# Nanobody side-chain changes against a Corynebacterium killer protein

The target was a plasmid maintenance system killer protein from Corynebacterium, or possibly one domain of it. Its binding site consisted mostly of loops, with small contributions from helix and strand. The binder was a 114-residue nanobody. All structures and binding outcomes here were computed, and no affinity was measured.

Target sequence: MEFRRNSLRRFHTNGVPPKYIPPELRAAARRKLVMIARATNINDLRIPPANHLERLSGNLDGYYSIRVNAQWRIIFIWTEKGAVDVEFTDYHH

Starting nanobody: QVQLVESGGGLVQAEGSLRLSCLVSGDISGLKAMGWYRQAPGKQREFVARILGNGGTLYADSVRGRFTISKDNSKKTLYLQMGSLQPEDTAVYYCRLVTNDYYWGQGTQVTVSS

This is the structural model for those sequences.
Amino acid sequence: MEFRRNSLRRFHTNGVPPKYIPPELRAAARRKLVMIARATNINDLRIPPANHLERLSGNLDGYYSIRVNAQWRIIFIWTEKGAVDVEFTDYHH
Amino acid sequence: QVQLVESGGGLVQAEGSLRLSCLVSGDISGLKAMGWYRQAPGKQREFVARILGNGGTLYADSVRGRFTISKDNSKKTLYLQMGSLQPEDTAVYYCRLVTNDYYWGQGTQVTVSS
């Protein structure tokens, strides 16, 4: 599992929260990162349904997303070796 | 089998420019993304820039406005134009390709002298 930012990787591995993640979302975001890391198939991430697993289009064609809340998502490209370019983002379409 | 070969690294003075190239060979069916990462001594590899299959580009905040990613599909070559180089840009730069799997190049050294 590979991250876009070193601060997000450190959050996943060591629990050091990056400043750009709102404090109220940090616990949920870290749980979602663990789900992505443990997934062996993209469809594993359809559970729980609140993930709202979605394939993105447009400028993010090739990315999947799962929701942390209504505003924030974790996005990534899925491969046979797992997720790459993992990022926590304020998603706006 | 996919192979990635980087070139164009070297020694450059601060505020200088370099252009990195990455030659792609092999089967790239289902190409999702191509990109550049870098690793400075004692640091973890970090994202620099990416170009998606539809041509969309993404940059790390530290290089936005200074670096430009591009590709030439006819030459199977990915480029990174680096401008306004600073000593903190000193690193080994790696080309990366993502299909249903992912691949790394061997890296090319960029050294920016103060």

Numbering is sequential along each chain and follows no antibody scheme. In the starting model, the binder's CDR2 lay against target residues G58, L60, Y63 and D85, and its CDR3 met E2, E80, K81 and V84. CDR1 touched target I77 and W78, while the framework reached target R4 and R9. Each design was built on the running best and compared with it, beginning with the starting nanobody.

## 1. N54→E

Changing N54→E in CDR2 gave a poorer predicted binder. Binder N54 had formed a hydrogen bond with the backbone of target G58, whereas the variant could not be placed confidently. Glutamate is longer, negatively charged and unable to donate a hydrogen bond, so it may have fitted this loop less well. The change was dropped.

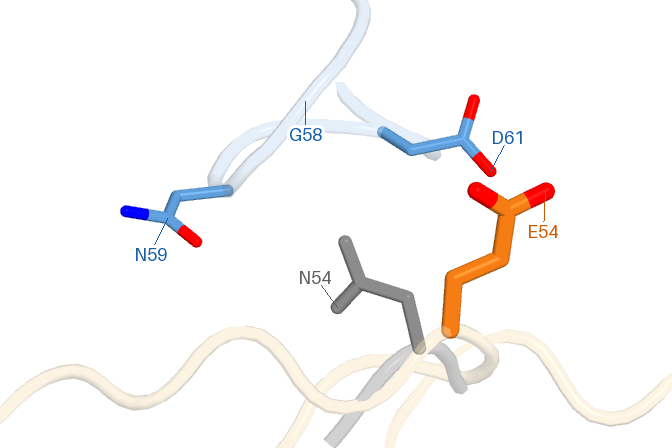
N54→E near target G58, N59 and D61, with the old side chain in gray, the new one in orange and target residues in blue. Each close-up shows one of several predicted models, with close polar atoms joined by dashes; the text follows the consensus of the predictions, so the two can differ.

## 2. L52→Y

The predicted effect of L52→Y, also in CDR2, was negative. Binder L52 had rested against target L60 and Y63, a nonpolar pairing well suited to leucine. No reliable pose emerged with tyrosine, whose larger, rigid ring may not have fitted the same space. Leucine was retained.

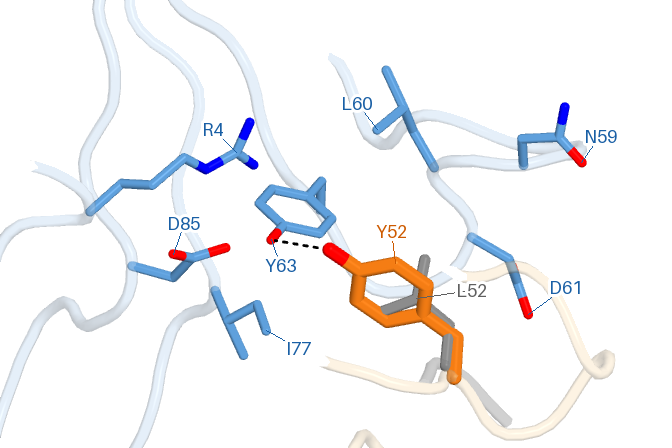
L52→Y among target residues including L60, Y63, I77 and D85.

## 3. L52→R

With L52→R, the nanobody was a much poorer predicted binder. Its position on the target was again uncertain. Arginine would bring a long, charged side chain to the surface formed by target L60 and Y63. Together with the tyrosine result, this suggested a preference for a compact hydrophobic residue, and the starting nanobody remained the running best.

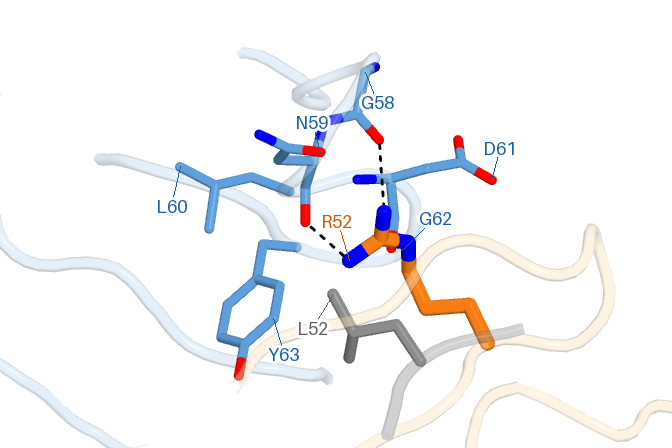
L52→R beside the target stretch from G58 to Y63.

## 4. Y102→E

The CDR3 change Y102→E was predicted to be very harmful and was discarded. Binder Y102 had spread across target E2, K81 and V84, and the variant lacked a dependable pose. Although glutamate might in principle pair with target K81, it removed the broad aromatic surface and risked repulsion from target E2.

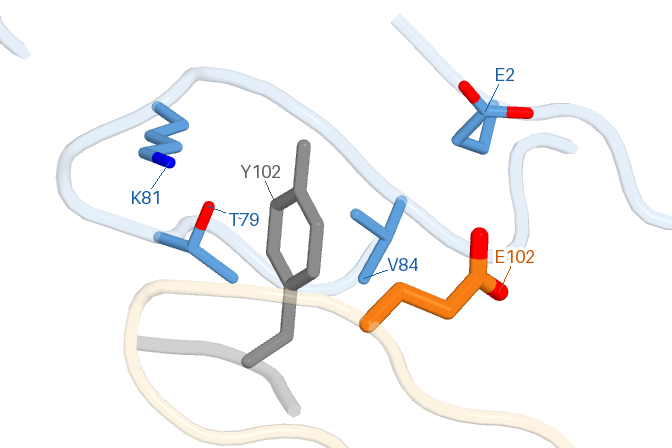
Y102→E with target E2, T79, K81 and V84.

## 5. N100→V and D101→F

Combining N100→V and D101→F in CDR3 had a strongly negative predicted effect. Binder N100 had packed and hydrogen-bonded with target E80, partly backbone to backbone. Binder D101 had formed a salt bridge with target K81, despite lying near the like-charged E80.

No confident complex was obtained for the variant. Hydrophobic side chains may have been a poor match for this charged loop, but the effects of the two changes could not be separated. Neither was kept.

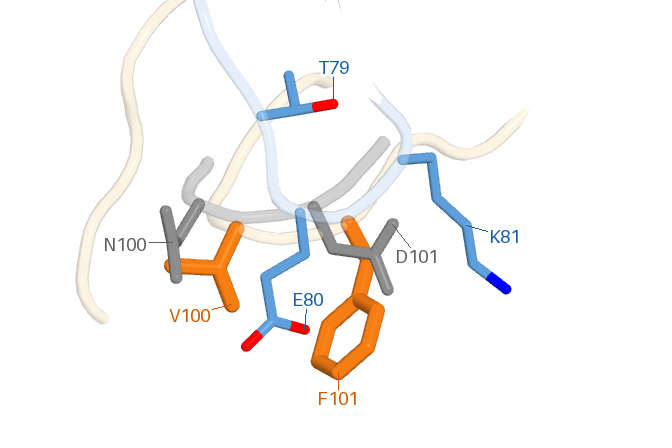
N100→V and D101→F next to target T79, E80 and K81.

## 6. G53→R

The CDR2 change G53→R produced a better predicted binder, which became the running best. Neither glycine nor arginine made a persistent contact with the target. Elsewhere, binder L58 began to pack against target R4, and binder R50 lost its packing against target D85. Replacing a flexible glycine may have altered the loop's shape, but the contacts did not establish the cause of the gain.

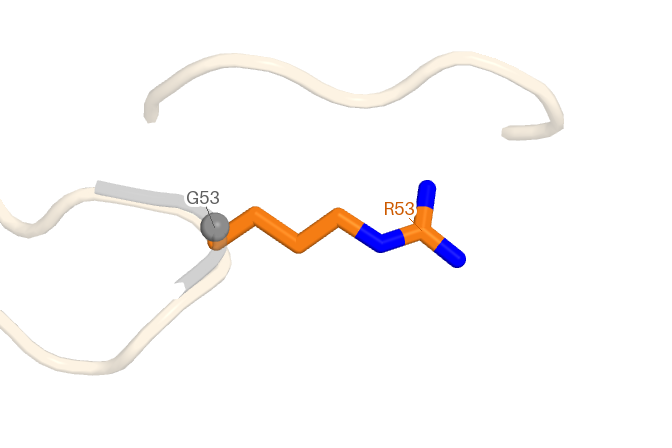
G53→R, with no target residue close enough to be drawn.

## 7. V98→T

V98→T in CDR3 was predicted to be highly harmful. Binder V98 had been in nonpolar contact with target V84, and the threonine variant had no trustworthy pose. The two side chains are similar in size and shape, but threonine has a hydroxyl in place of a methyl group. That pointed to a need for hydrophobic character here, and valine stayed.

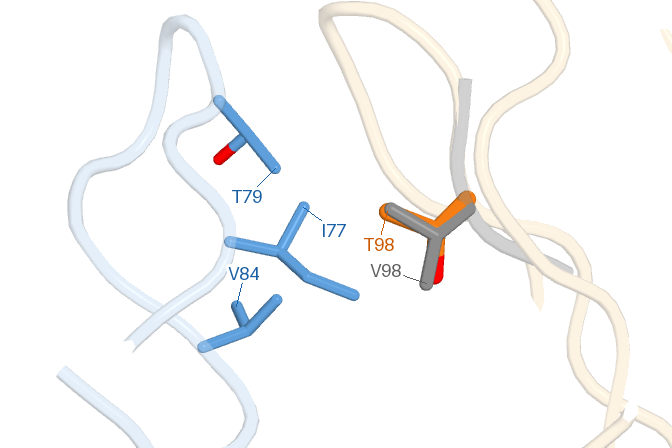
V98→T near target I77, T79 and V84.

## 8. N100→T

N100→T was predicted to be harmless, leaving the outcome about level with the running best. Like asparagine, threonine packed against target E80 and preserved the backbone-to-backbone hydrogen bond with it. The backbone of binder R45 gained a hydrogen bond to target N6, while binder Y102 lost its packing against target T79. Another small polar residue evidently sufficed at position 100, but it offered no clear advantage and was not adopted.

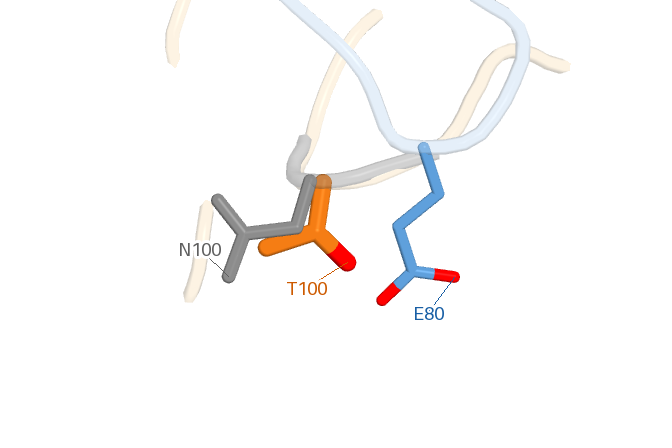
N100→T beside target E80.

## 9. R96→S

Shortening a CDR3 side chain with R96→S made the nanobody a poorer predicted binder. Binder R96 had formed a salt bridge with target E2, whereas serine made no lasting target contact. Binder R50 also regained packing against target D85 and lost a hydrogen bond to target Y63. The missing charge pair was the likeliest cause of the decline, and arginine was retained.

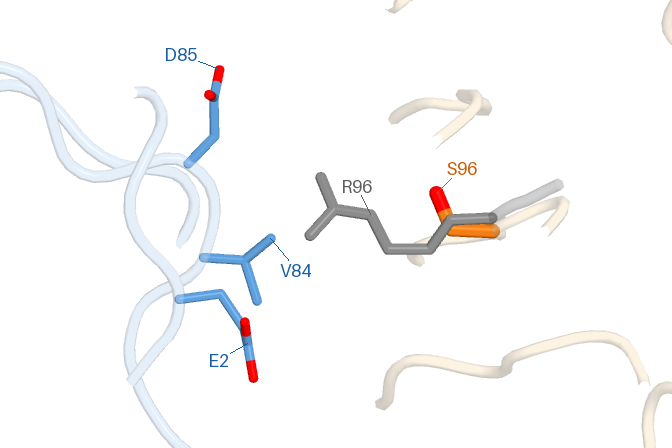
R96→S with target E2, V84 and D85.

## 10. L52→Y with R53 present

When L52→Y was repeated in the running best, which now carried R53, the predicted effect was strongly negative. Leucine had still been seated against target L60 and Y63, and tyrosine again left the complex without a credible pose. The neighboring arginine had apparently not made the position any more tolerant of a large ring, so L52 stayed.

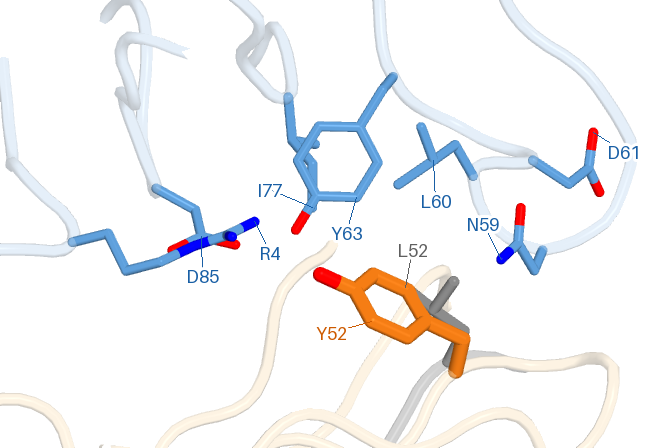
L52→Y laid onto the earlier design's pose, among target residues including L60, Y63, I77 and D85.

## 11. L58→S

L58→S in CDR2 was predicted to be harmful. Binder L58 had packed against target R4, which serine scarcely reached. Despite its charged tip, arginine has a hydrocarbon stem that can support a nonpolar neighbor, and serine was probably too small to use it. The running best was unchanged.

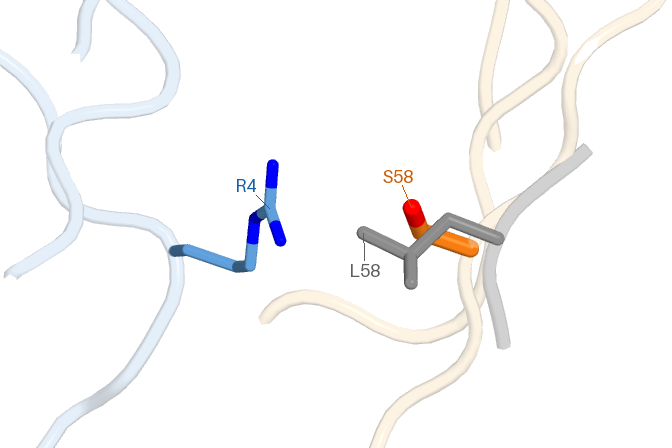
L58→S next to target R4.

## 12. N100→Y

A much poorer predicted binder resulted from N100→Y, and the change was rejected. Asparagine had packed against target E80 and shared a backbone hydrogen bond with it, but the tyrosine variant could not be positioned with confidence. Because threonine had been tolerated, a plausible reading was that this position suited small polar residues and could not accommodate a bulky ring.

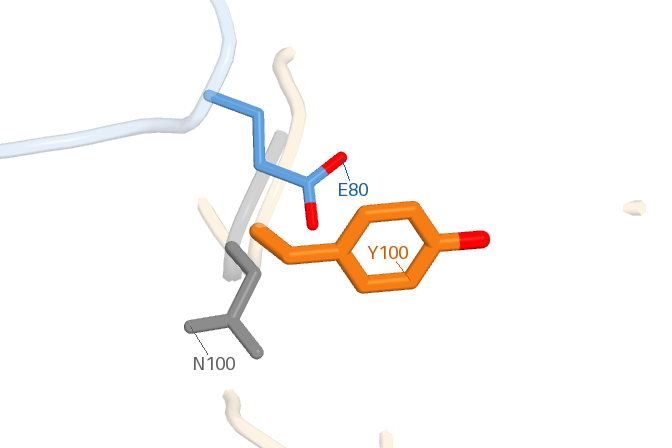
N100→Y beside target E80.

## 13. G56→Y and L58→I

Together, G56→Y and L58→I in CDR2 had a positive predicted effect, and both entered the running best. Binder G56 had made no stable contact, whereas tyrosine lay against target N59 and L60. Isoleucine preserved leucine's packing against target R4.

Binder N54 gained a hydrogen bond to the backbone of target N59. Binder R50 recovered its packing against target D85 but lost its hydrogen bond to Y63, and binder Y102 lost its packing against target T79. Wider coverage of the target loop may have helped, although neither change was tested alone.

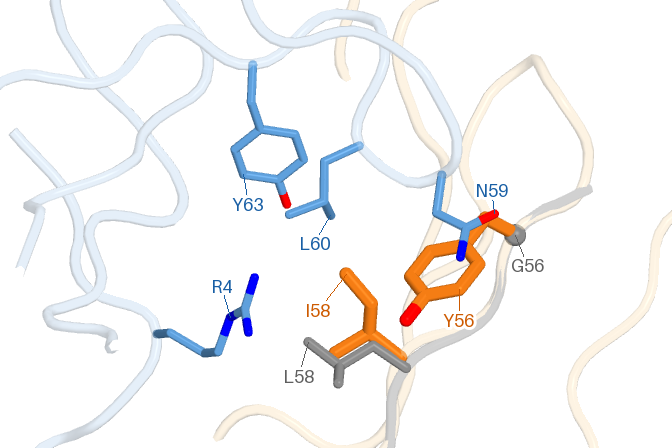
G56→Y and L58→I with target R4, N59, L60 and Y63.

## 14. R50→T and Y56→Q

The CDR2 pair R50→T and Y56→Q was predicted to be harmful and was not carried forward. Binder R50 had packed and formed a salt bridge with target D85, while sitting close to the like-charged target R4. Threonine only grazed D85. Glutamine at position 56 kept contact with target N59 but not L60.

Binder R96 switched its salt bridge from target E2 to D85, and binder N54 lost its bond to the target N59 backbone. New links from binder Y37 to target D85 and from binder R53 to target D61 evidently did not compensate. Reduced packing at either changed position could have contributed.

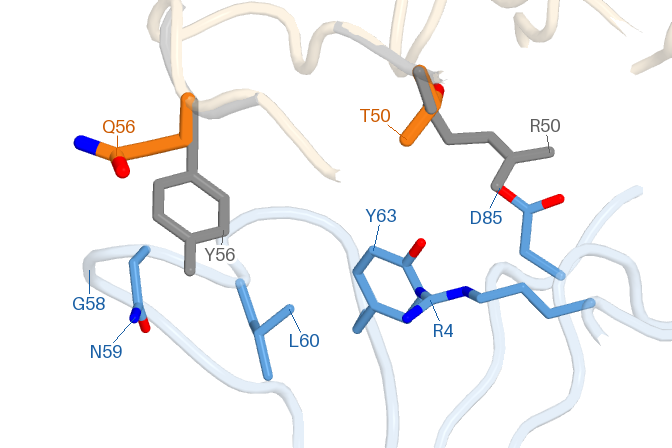
R50→T and Y56→Q among target residues including R4, N59, L60 and D85.

## 15. R50→L

R50→L yielded a better predicted binder and the new running best. Leucine gave up the salt bridge with target D85 but still packed against that residue, and it removed the positive charge near target R4. Relieving repulsion while keeping the space filled was a plausible explanation. Threonine had also removed the charge, but had packed little and come with a second change.

Binder K32 gained packing against target T79, binder I58 against target Y63, and binder E46 formed a hydrogen bond with target N6. The predicted gain came even though binder N100 lost its backbone-to-backbone bond with target E80 and binder D101 lost its salt bridge and packing with target K81.

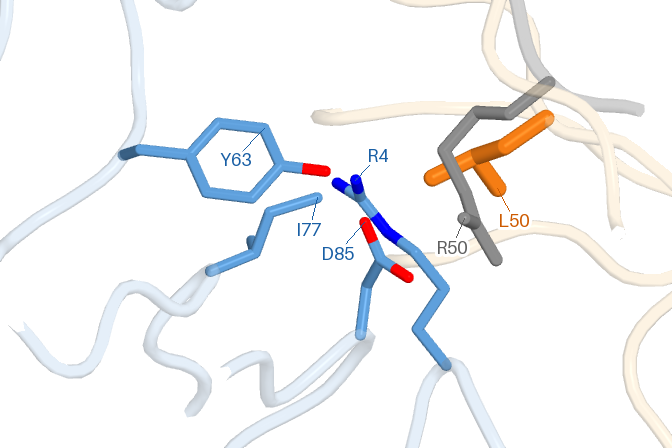
R50→L with target R4, Y63, I77 and D85.

## 16. Y56→S and I58→L

The combination of Y56→S and I58→L had a large negative predicted effect and was discarded. Serine packed against target N59 and hydrogen-bonded to its backbone, but lacked tyrosine's contact with target L60. Leucine at position 58 lay against target L60 and Y63, whereas isoleucine had engaged R4 and Y63.

Binder K32, E46 and N54 lost their respective contacts with target T79, N6 and the N59 backbone, and binder R53 approached the like-charged target R55. Binder R96 regained packing against target V84, and binder N100 recovered its backbone bond with target E80. The contacts had thus shifted widely, and neither change could be singled out as the cause.

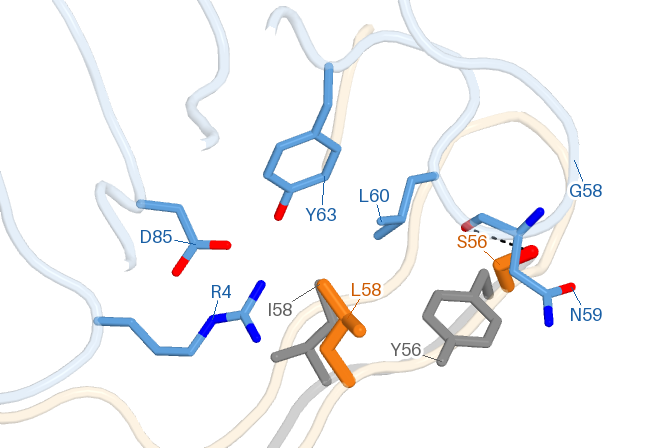
Y56→S and I58→L among target residues including R4, N59, L60 and Y63.

## The overall best and the target's preferences

Design 15 was the overall best, carrying R50→L, G53→R, G56→Y and L58→I, all in CDR2. It was a far better predicted binder than the starting nanobody, and its interface was modelled with confidence.

Final nanobody: QVQLVESGGGLVQAEGSLRLSCLVSGDISGLKAMGWYRQAPGKQREFVALILRNGYTIYADSVRGRFTISKDNSKKTLYLQMGSLQPEDTAVYYCRLVTNDYYWGQGTQVTVSS

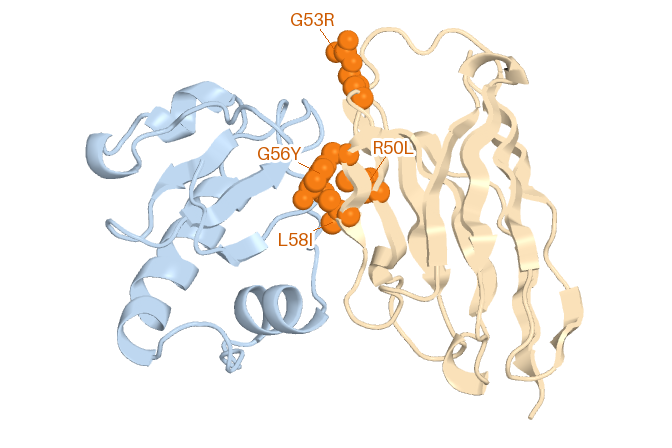
The whole final complex, with the target in pale blue, the binder in pale orange and side chains that differ from the start as orange spheres.

In CDR2, the predictions favored medium-sized hydrophobic side chains: binder L50 against target D85, L52 against target L60 and Y63, and I58 against target R4 and Y63. They also favored binder N54, which bonded to the backbone of target G58 and N59, and R53, whose role remained unexplained. Binder Y56 covered target N59 and L60, though support for it and for I58 over leucine came only from paired changes.

In CDR3, the predictions favored a long positive side chain at binder position 96 for target E2 and a hydrophobic one at 98 for target V84. Position 100 suited a small polar residue beside target E80, and 102 was better with tyrosine against target K81. Binder K32 engaged target I77, W78 and T79, while framework Y37, Q44, E46, F47 and D61 met target E2, R9, N6, R4 and R5, respectively. These CDR1 and framework positions were never varied.

The predictions argued against tyrosine or arginine at binder position 52, glutamate at 54 or 102, serine at 58 or 96, threonine at 98 and a bulky ring at 100. Overall, they favored close nonpolar packing and a salt bridge to target E2, without a positive charge at binder position 50 beside target R4.